Reading a minibinder interface on the repressor NrdR

The target is the transcriptional repressor NrdR from Halorhodospira halophila, and the binder is an 89-residue miniprotein.

Target sequence: MRCPYCQNADTRVVDSRLIGEGEQVRRRRQCPSCGERFTTHEAPELVYPRVVKSDGRREAFDEDKLRLGFRRALEKRPVATEAVEAAVRRVCKRVSGAGEREVAANVIGEYVMEELRELDVVAYVRFASVYRRFEDVGAFREVIEGLEQHRRDDD

Starting binder: RIRRVRFSLYDEEEGREYSYVADENDPEDEAGRLFLRLANLLKDDGADENDLGMVFIAFLQLQRELNEDFSLEDLEDFSRFRFSFEEEE

Predicted starting complex, target first:
Amino acid sequence: MRCPYCQNADTRVVDSRLIGEGEQVRRRRQCPSCGERFTTHEAPELVYPRVVKSDGRREAFDEDKLRLGFRRALEKRPVATEAVEAAVRRVCKRVSGAGEREVAANVIGEYVMEELRELDVVAYVRFASVYRRFEDVGAFREVIEGLEQHRRDDD
Amino acid sequence: RIRRVRFSLYDEEEGREYSYVADENDPEDEAGRLFLRLANLLKDDGADENDLGMVFIAFLQLQRELNEDFSLEDLEDFSRFRFSFEEEE
């Protein structure tokens, strides 16, 4: 790798560590020409499908946008950052692991709702009210009864 | 425990107010009784006024009180929508 300070073509790795639960490699490098040290990060390049919006438009899958969606739904909720990141990773795996060239936005929304149901019931209902739109009394009743049953099982 | 409540939604862009009274003792309003059950569940889990407002929006759509030109995505814009809740007796 080229030195960012003197442009020498060959720098050497002097330290490597796994960070982010093994998702990244952080390397410390030193230039033999100028003696300067600098840090680099390596992460896998995942292949994601295009996202098809409800209006038919297509956009690139954006992990940061997904993460922001989780954090917005969980605003002021007592959920640990580590749990949110794990949920994001599980959704990303499902999206990339399907092997499809395209995925509907509402399918991603369903994946998010499945994760939120386990993370926080308030965030789940907030998100579901937008994505499901409780279009009849039966659907509304089913959500409420399911939440009441889940609450009893946790006690 | 909320047993009777007046909910209001104010749309800042249209200048309109929507309101509904839900009462657990109203035998003819299953949707209102279900709404109160959900609101109480969320309140016990520490839901704030905005969280209850989102549930109320979903309830209003179920009752077809909202203009169908709205989407729920538009209703997540809390700078546009204000909620108020008045517990009654």

All structures and outcomes here come from computer prediction, with nothing measured in an assay.

The starting design lays its first two helices against a largely helical surface. Binder L34, F35, L38, L41, L42 and L62 cover a hydrophobic strip that includes target V122, V125, F140, I144 and L147. Around it, binder E30, R37 and D45 form salt bridges with target R141, E148 and R151, respectively. The third helix reaches target V130 and R72. This design is the current lead at the outset, and each variant is built on the lead and compared with it.

Variant 1. L72→E and E76→R alter the binder's third helix, where L72 rests on target V130 and E76 on target R72. Once both are introduced, the predicted interaction weakens. Binder E72 keeps the V130 contact and forms a salt bridge with target R133, while binder R76 reaches V130 but lies near the like charge of target R72. Repulsion or the loss of a hydrophobic side chain could outweigh the new bridge, and the pair is dropped.

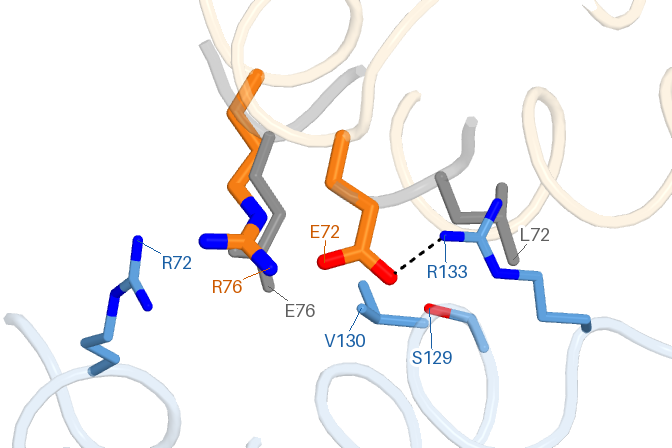
L72→E and E76→R near target R72, V130 and R133, with old side chains gray, new ones orange and target residues blue. These views use one predicted model apiece and draw its polar contacts as dashes; some don't hold up in repeat predictions, and the text doesn't count them.

Variant 2. D51→K and E76→K reverse the charges of binder residues touching target V122 and R72, respectively. In the computational screen, the pair is predicted to weaken binding greatly. No reliable binding arrangement emerges. Lysines may be unwelcome near target R72, R77 and R126, though the two edits cannot be separated.

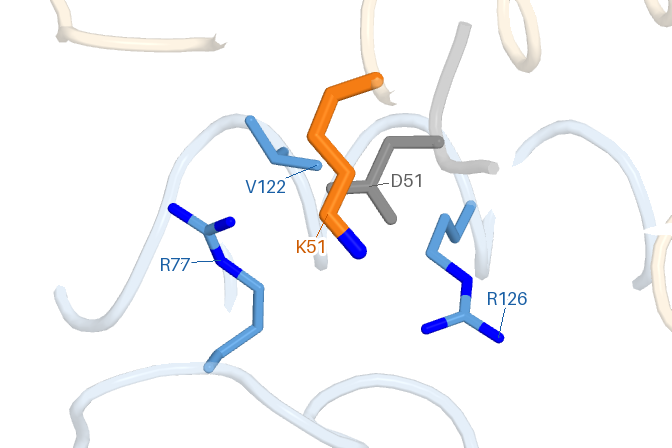
D51→K with target R77, V122 and R126.

Variant 3. L42→R replaces a first-helix leucine lying on target V122 and V125, and A58→R a second-helix alanine against target S129 and F134. Checked in silico, this looks like a major downgrade. The binder can no longer be placed with confidence. Burying a charge costs it its contact with water, which could be the trouble at either position.

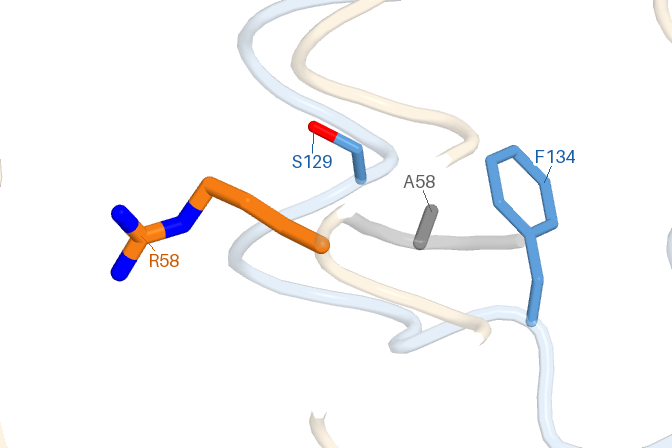
A58→R with target S129 and F134, the variant overlaid on the earlier design's pose.

Variant 4. S71→A changes a binder loop residue with no lasting target contact, and E76→F replaces the glutamate against target R72. With these in place, the modelled interaction weakens. A71 makes no stable contact either, while F76 spreads over target R72, A73 and R126. The extra contact may not repay the loss of an acid among arginines, or the loop may prefer serine.

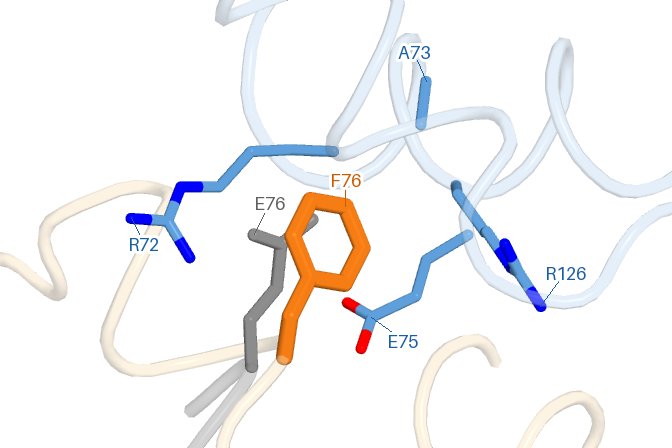
E76→F with target R72, A73, E75 and R126, the old binder overlaid on the new pose.

Variant 5. L34→F enlarges a first-helix residue set against target F140, R141 and I144, while A47→S adds a hydroxyl to a loop residue on target V122. The screen predicts much weaker binding. The complex has no dependable geometry, so explanations are tentative: the ring may crowd its site, or serine may suit the valine surface poorly.

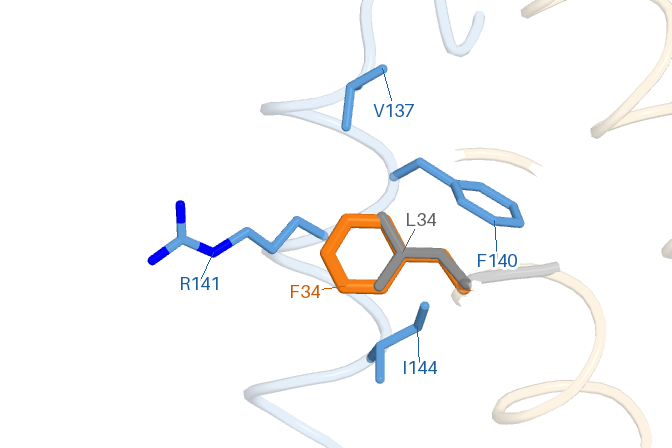
L34→F with target V137, F140, R141 and I144.

Variant 6. L34→M changes only the leucine against target F140, R141 and I144. In silico, it looks like a downgrade, and the binder's placement becomes uncertain. Methionine is hydrophobic and similar in size, but unbranched and more flexible, which suggests that this site values leucine's shape as well as its oiliness.

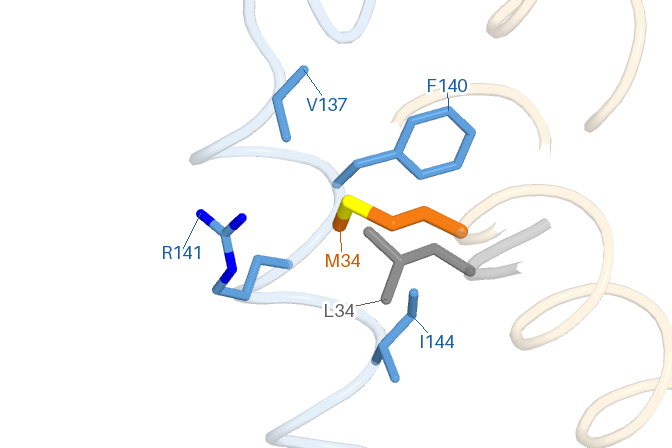
L34→M with target V137, F140, R141 and I144.

Variant 7. L38→F replaces the first-helix leucine among target V125, F140 and I144, and D51→N neutralizes the aspartate on target V122. Once they are introduced, the predicted interaction weakens sharply, leaving no trustworthy pose. The ring could be too bulky for the middle of the strip, or the lost charge could matter near target R126.

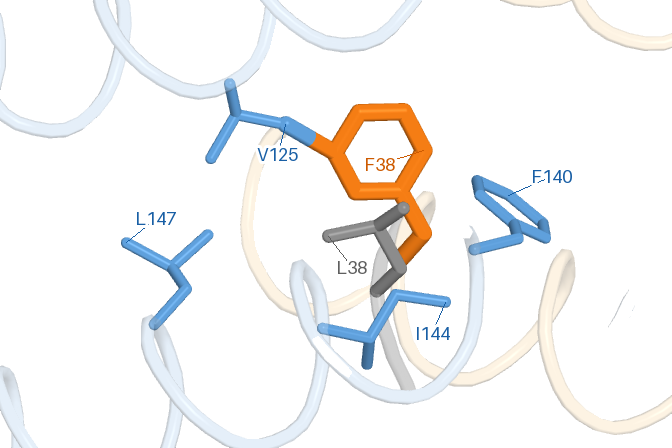
L38→F with target V125, F140, I144 and L147.

Variant 8. Q61→L and L62→D change neighbors on the second helix. Q61 only grazes target R133, whereas L62 lies against target D136, V137 and F140. The computational screen predicts weaker binding, and the arrangement is left unresolved. An aspartate facing hydrophobic residues and another acid is a plausible cause, although Q61→L may contribute.

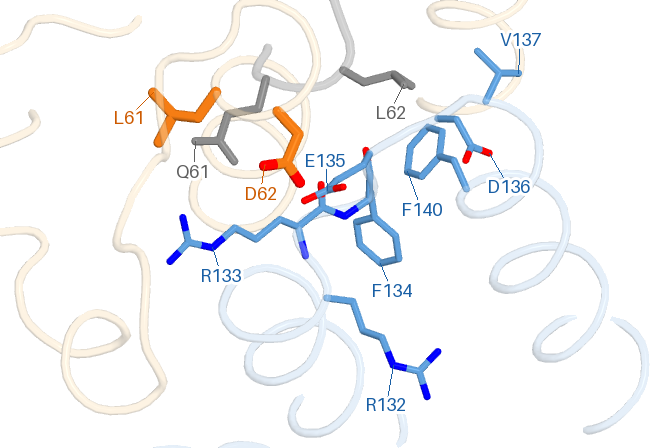
Q61→L and L62→D with target R132 through V137 and F140, the variant overlaid on the earlier design's pose.

Variant 9. L38→Q puts an amide in place of the leucine touching target V125, F140 and I144. Checked computationally, it looks like a severe downgrade, with no convincing fit to the target. This lone edit shows that the prediction depends on position 38, probably because a buried amide finds few hydrogen-bond partners there. Together with variant 7, it points to a nonpolar side chain of about leucine's size.

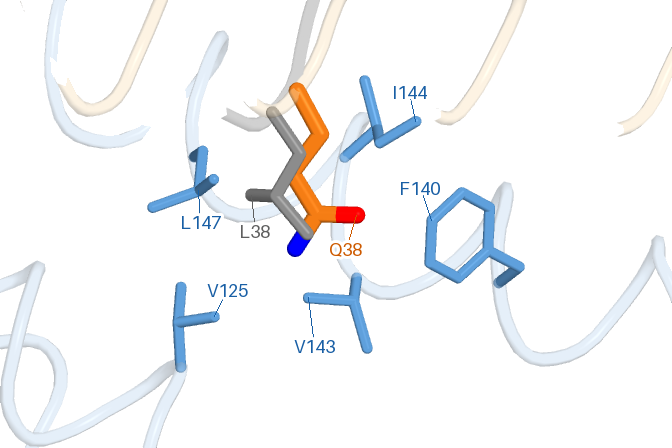
L38→Q with target V125, F140, V143, I144 and L147.

Variant 10. L34→S shrinks the residue against target F140, R141 and I144. R37→F replaces a first-helix arginine that lies on I144 and pairs with target E148. With both introduced, the modelled interaction becomes far weaker, and no pose can be trusted. Serine cannot fill leucine's space and phenylalanine cannot form a salt bridge, so either loss may count. The starting design is still the current lead.

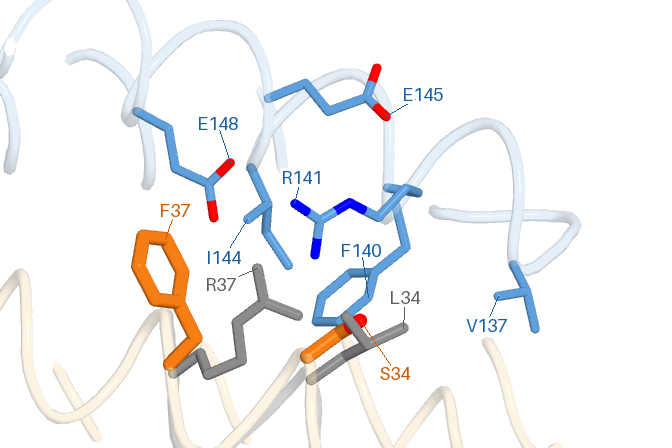
L34→S and R37→F with target V137, F140, R141, I144, E145 and E148.

Variant 11. A58→W puts the largest side chain where alanine touches target S129 and F134. In the screen, it is predicted to strengthen binding. W58 keeps those contacts, extends to target V125 and A128, and hydrogen-bonds to the backbone of target R132. Binder Q61 also settles against target R133. In exchange, binder R37, L38 and L62 lose touch with target I144, V125 and V137, respectively, and binder E76 nears the like charge of target E75. Tryptophan seems to fill spare room with a broad, uncharged ring that also donates a hydrogen bond, a combination arginine does not offer. This variant becomes the current lead.

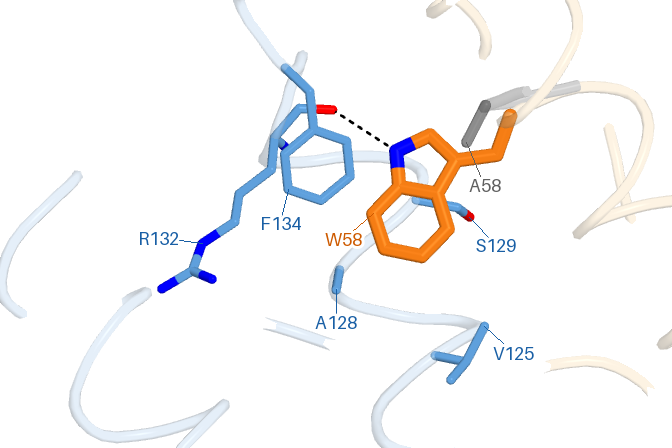
A58→W with target V125, A128, S129, R132 and F134.

Variant 12. L9→F changes a residue in the binder's first strand that has no consistent target contact. In silico, this looks like a large downgrade. F9 also stays off the target, yet W58 loses its hydrogen bond to target R132, and binder Q61 and L62 leave target R133 and D136. Binder D51 gains a salt bridge with target R77, and binder F59 meets target F140. The larger ring may disturb the binder's own packing and shift its second helix, so L9 stays.

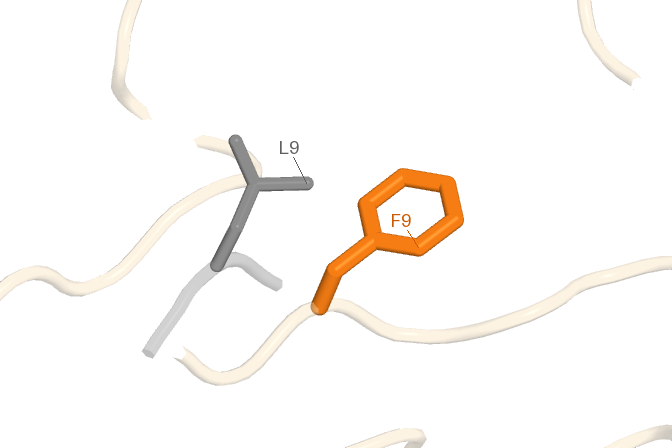
L9→F, with no target residue close enough to draw.

Variant 13. F35→S replaces a first-helix residue that now only brushes target F140, and A47→V enlarges the loop residue on target V122. Once the pair is introduced, the predicted interaction weakens. The binder shifts, with S35 skimming F140 and V47 skimming target V121. Binder L42 leaves target V122 and V125, and binder D45 loses its backbone hydrogen bond to target R77. Valine may crowd the loop, or removing the ring may loosen the binder's fold.

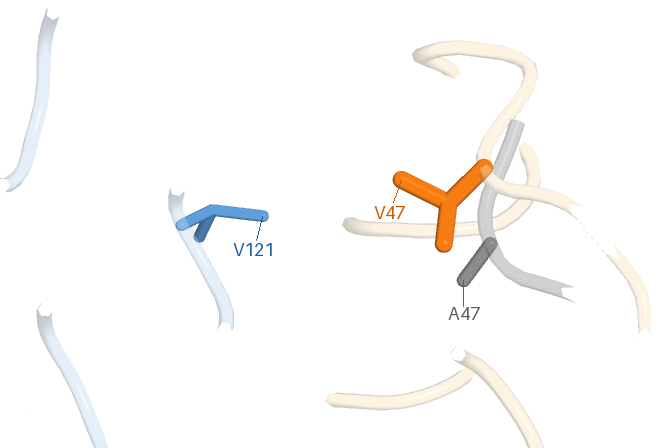
A47→V with target V121, the old binder overlaid on the new pose.

Variant 14. E68→L replaces a binder loop glutamate in marginal contact with target R133. The screen predicts essentially unchanged binding. L68 makes a backbone hydrogen bond to R133, and binder N67 bonds to that arginine too. Binder L62 and F70 gain contact with target V137 and V130, while binder L72 leaves target R126. A backbone bond needs no particular side chain, which may explain the tolerance. The edit is not kept.

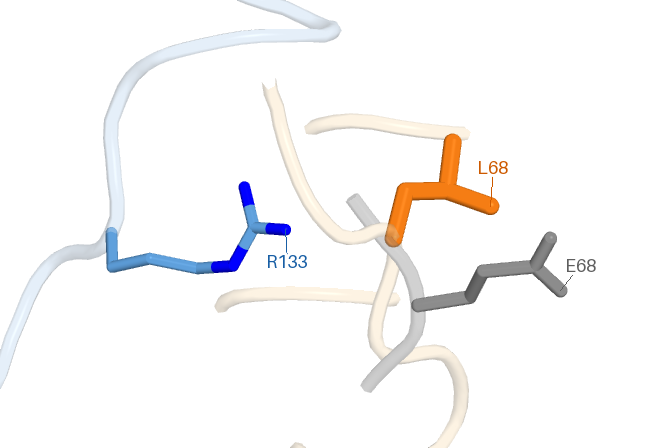
E68→L with target R133, the old binder overlaid on the new pose.

Variant 15. E30→M replaces a first-helix glutamate that touches target V137 and forms a salt bridge with target R141. Checked in silico, it looks like a wash. M30 keeps the V137 contact without the bridge, and W58 reaches target F140. The bridge may be worth little at this edge, where water competes for charges, or the new packing may compensate. The current lead keeps E30.

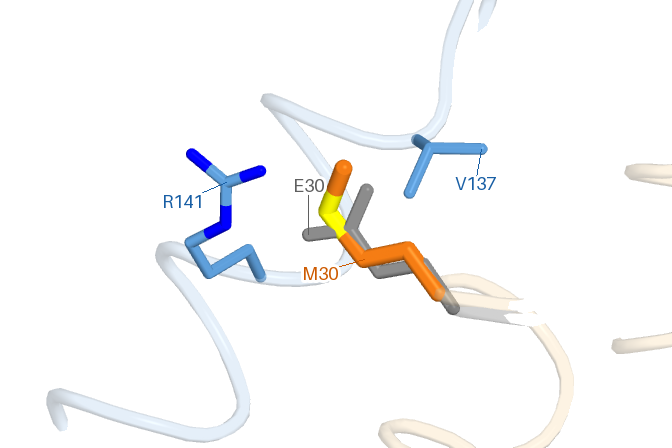
E30→M with target V137 and R141.

Variant 16. E73→R reverses the charge of a third-helix residue that just reaches target R72. With it in place, the modelled interaction persists about unaltered. Binder R73 sits near that like charge, but long side chains at a rim can probably move enough to soften the repulsion. The edit is set aside.

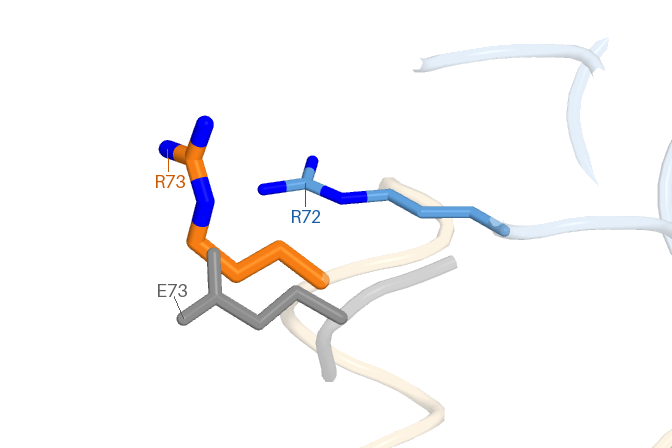
E73→R with target R72.

Variant 17. D45→N neutralizes a first-helix residue that touches target V121, pairs with target R151 and makes a backbone hydrogen bond to target R77. Q63→M changes a second-helix residue with no regular target contact. The screen predicts that the pair strengthens binding. N45 keeps the R77 bond and V121 contact but gives up the salt bridge, and M63 makes no lasting contact. W58 gains target F140, while binder L42 loses V121. A neutral amide may sit more easily beside valine, or methionine may stabilize the binder; neither edit can claim the credit alone. Both join the current lead.

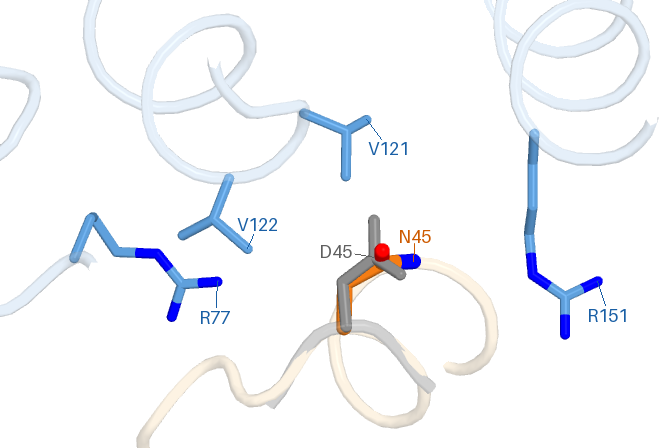
D45→N with target R77, V121, V122 and R151.

Variant 18. F7→M changes a first-strand residue with no persistent target contact. In silico, it looks like an upgrade. M7 likewise stays off the target, while binder L62 regains target V137. The contacts explain little here, although a more flexible side chain might let the binder's helices settle differently. The edit is carried forward.

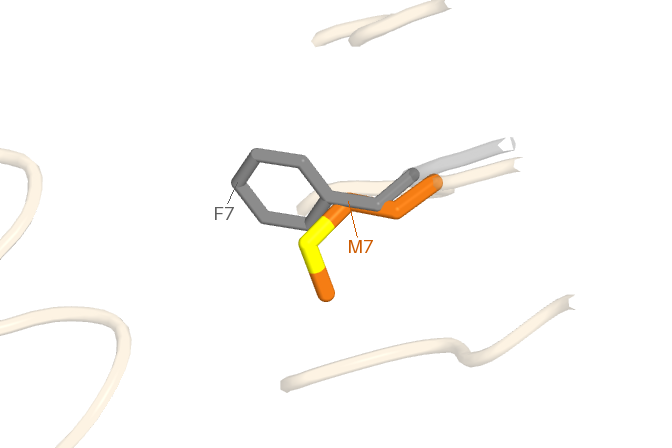
F7→M, with no target residue close enough to draw.

The best design overall carries F7→M, D45→N, A58→W and Q63→M. It has a confidently modelled interface and is predicted to bind far better than the start.

Final binder: RIRRVRMSLYDEEEGREYSYVADENDPEDEAGRLFLRLANLLKDNGADENDLGMVFIWFLQLMRELNEDFSLEDLEDFSRFRFSFEEEE

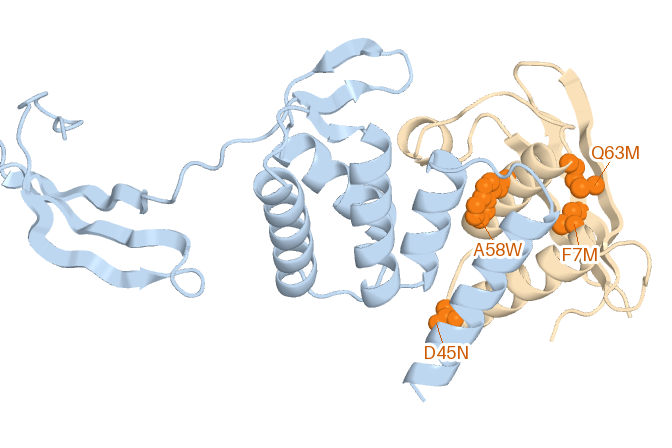
The whole final complex, with the target pale blue, the binder pale orange and side chains that differ from the start as orange spheres.

For this target, the predictions favor a closely fitted hydrophobic center. Binder positions 34 and 38 do best with leucine against target F140 and I144, where methionine at 34 and glutamine at 38 each score as a loss. Leucines at 41, 42 and 62 complete the strip, and alanine at 47 rests on target V122, though the support for these is less direct. Position 58 favors tryptophan, which covers target A128, S129, F134 and F140 and bonds to the backbone of R132.

The rim offers many arginines. In the final model, binder D44, D51, D69 and E73 pair with target R151, R126, R133 and R72, respectively, and the backbone of binder N45 and G46 holds target R77. Individual rim charges can be dispensable, since binder positions 30, 68 and 73 tolerate their substitutions and the best design has a neutral residue at 45.

The predictions discourage polar or charged side chains in the hydrophobic strip and extra bulk at 34 or 38. They also suggest keeping the acids at binder 51 and 76, although those were changed only alongside other edits. The binder's first strand needs care even without touching the target, with methionine favored at 7 and phenylalanine strongly disfavored at 9.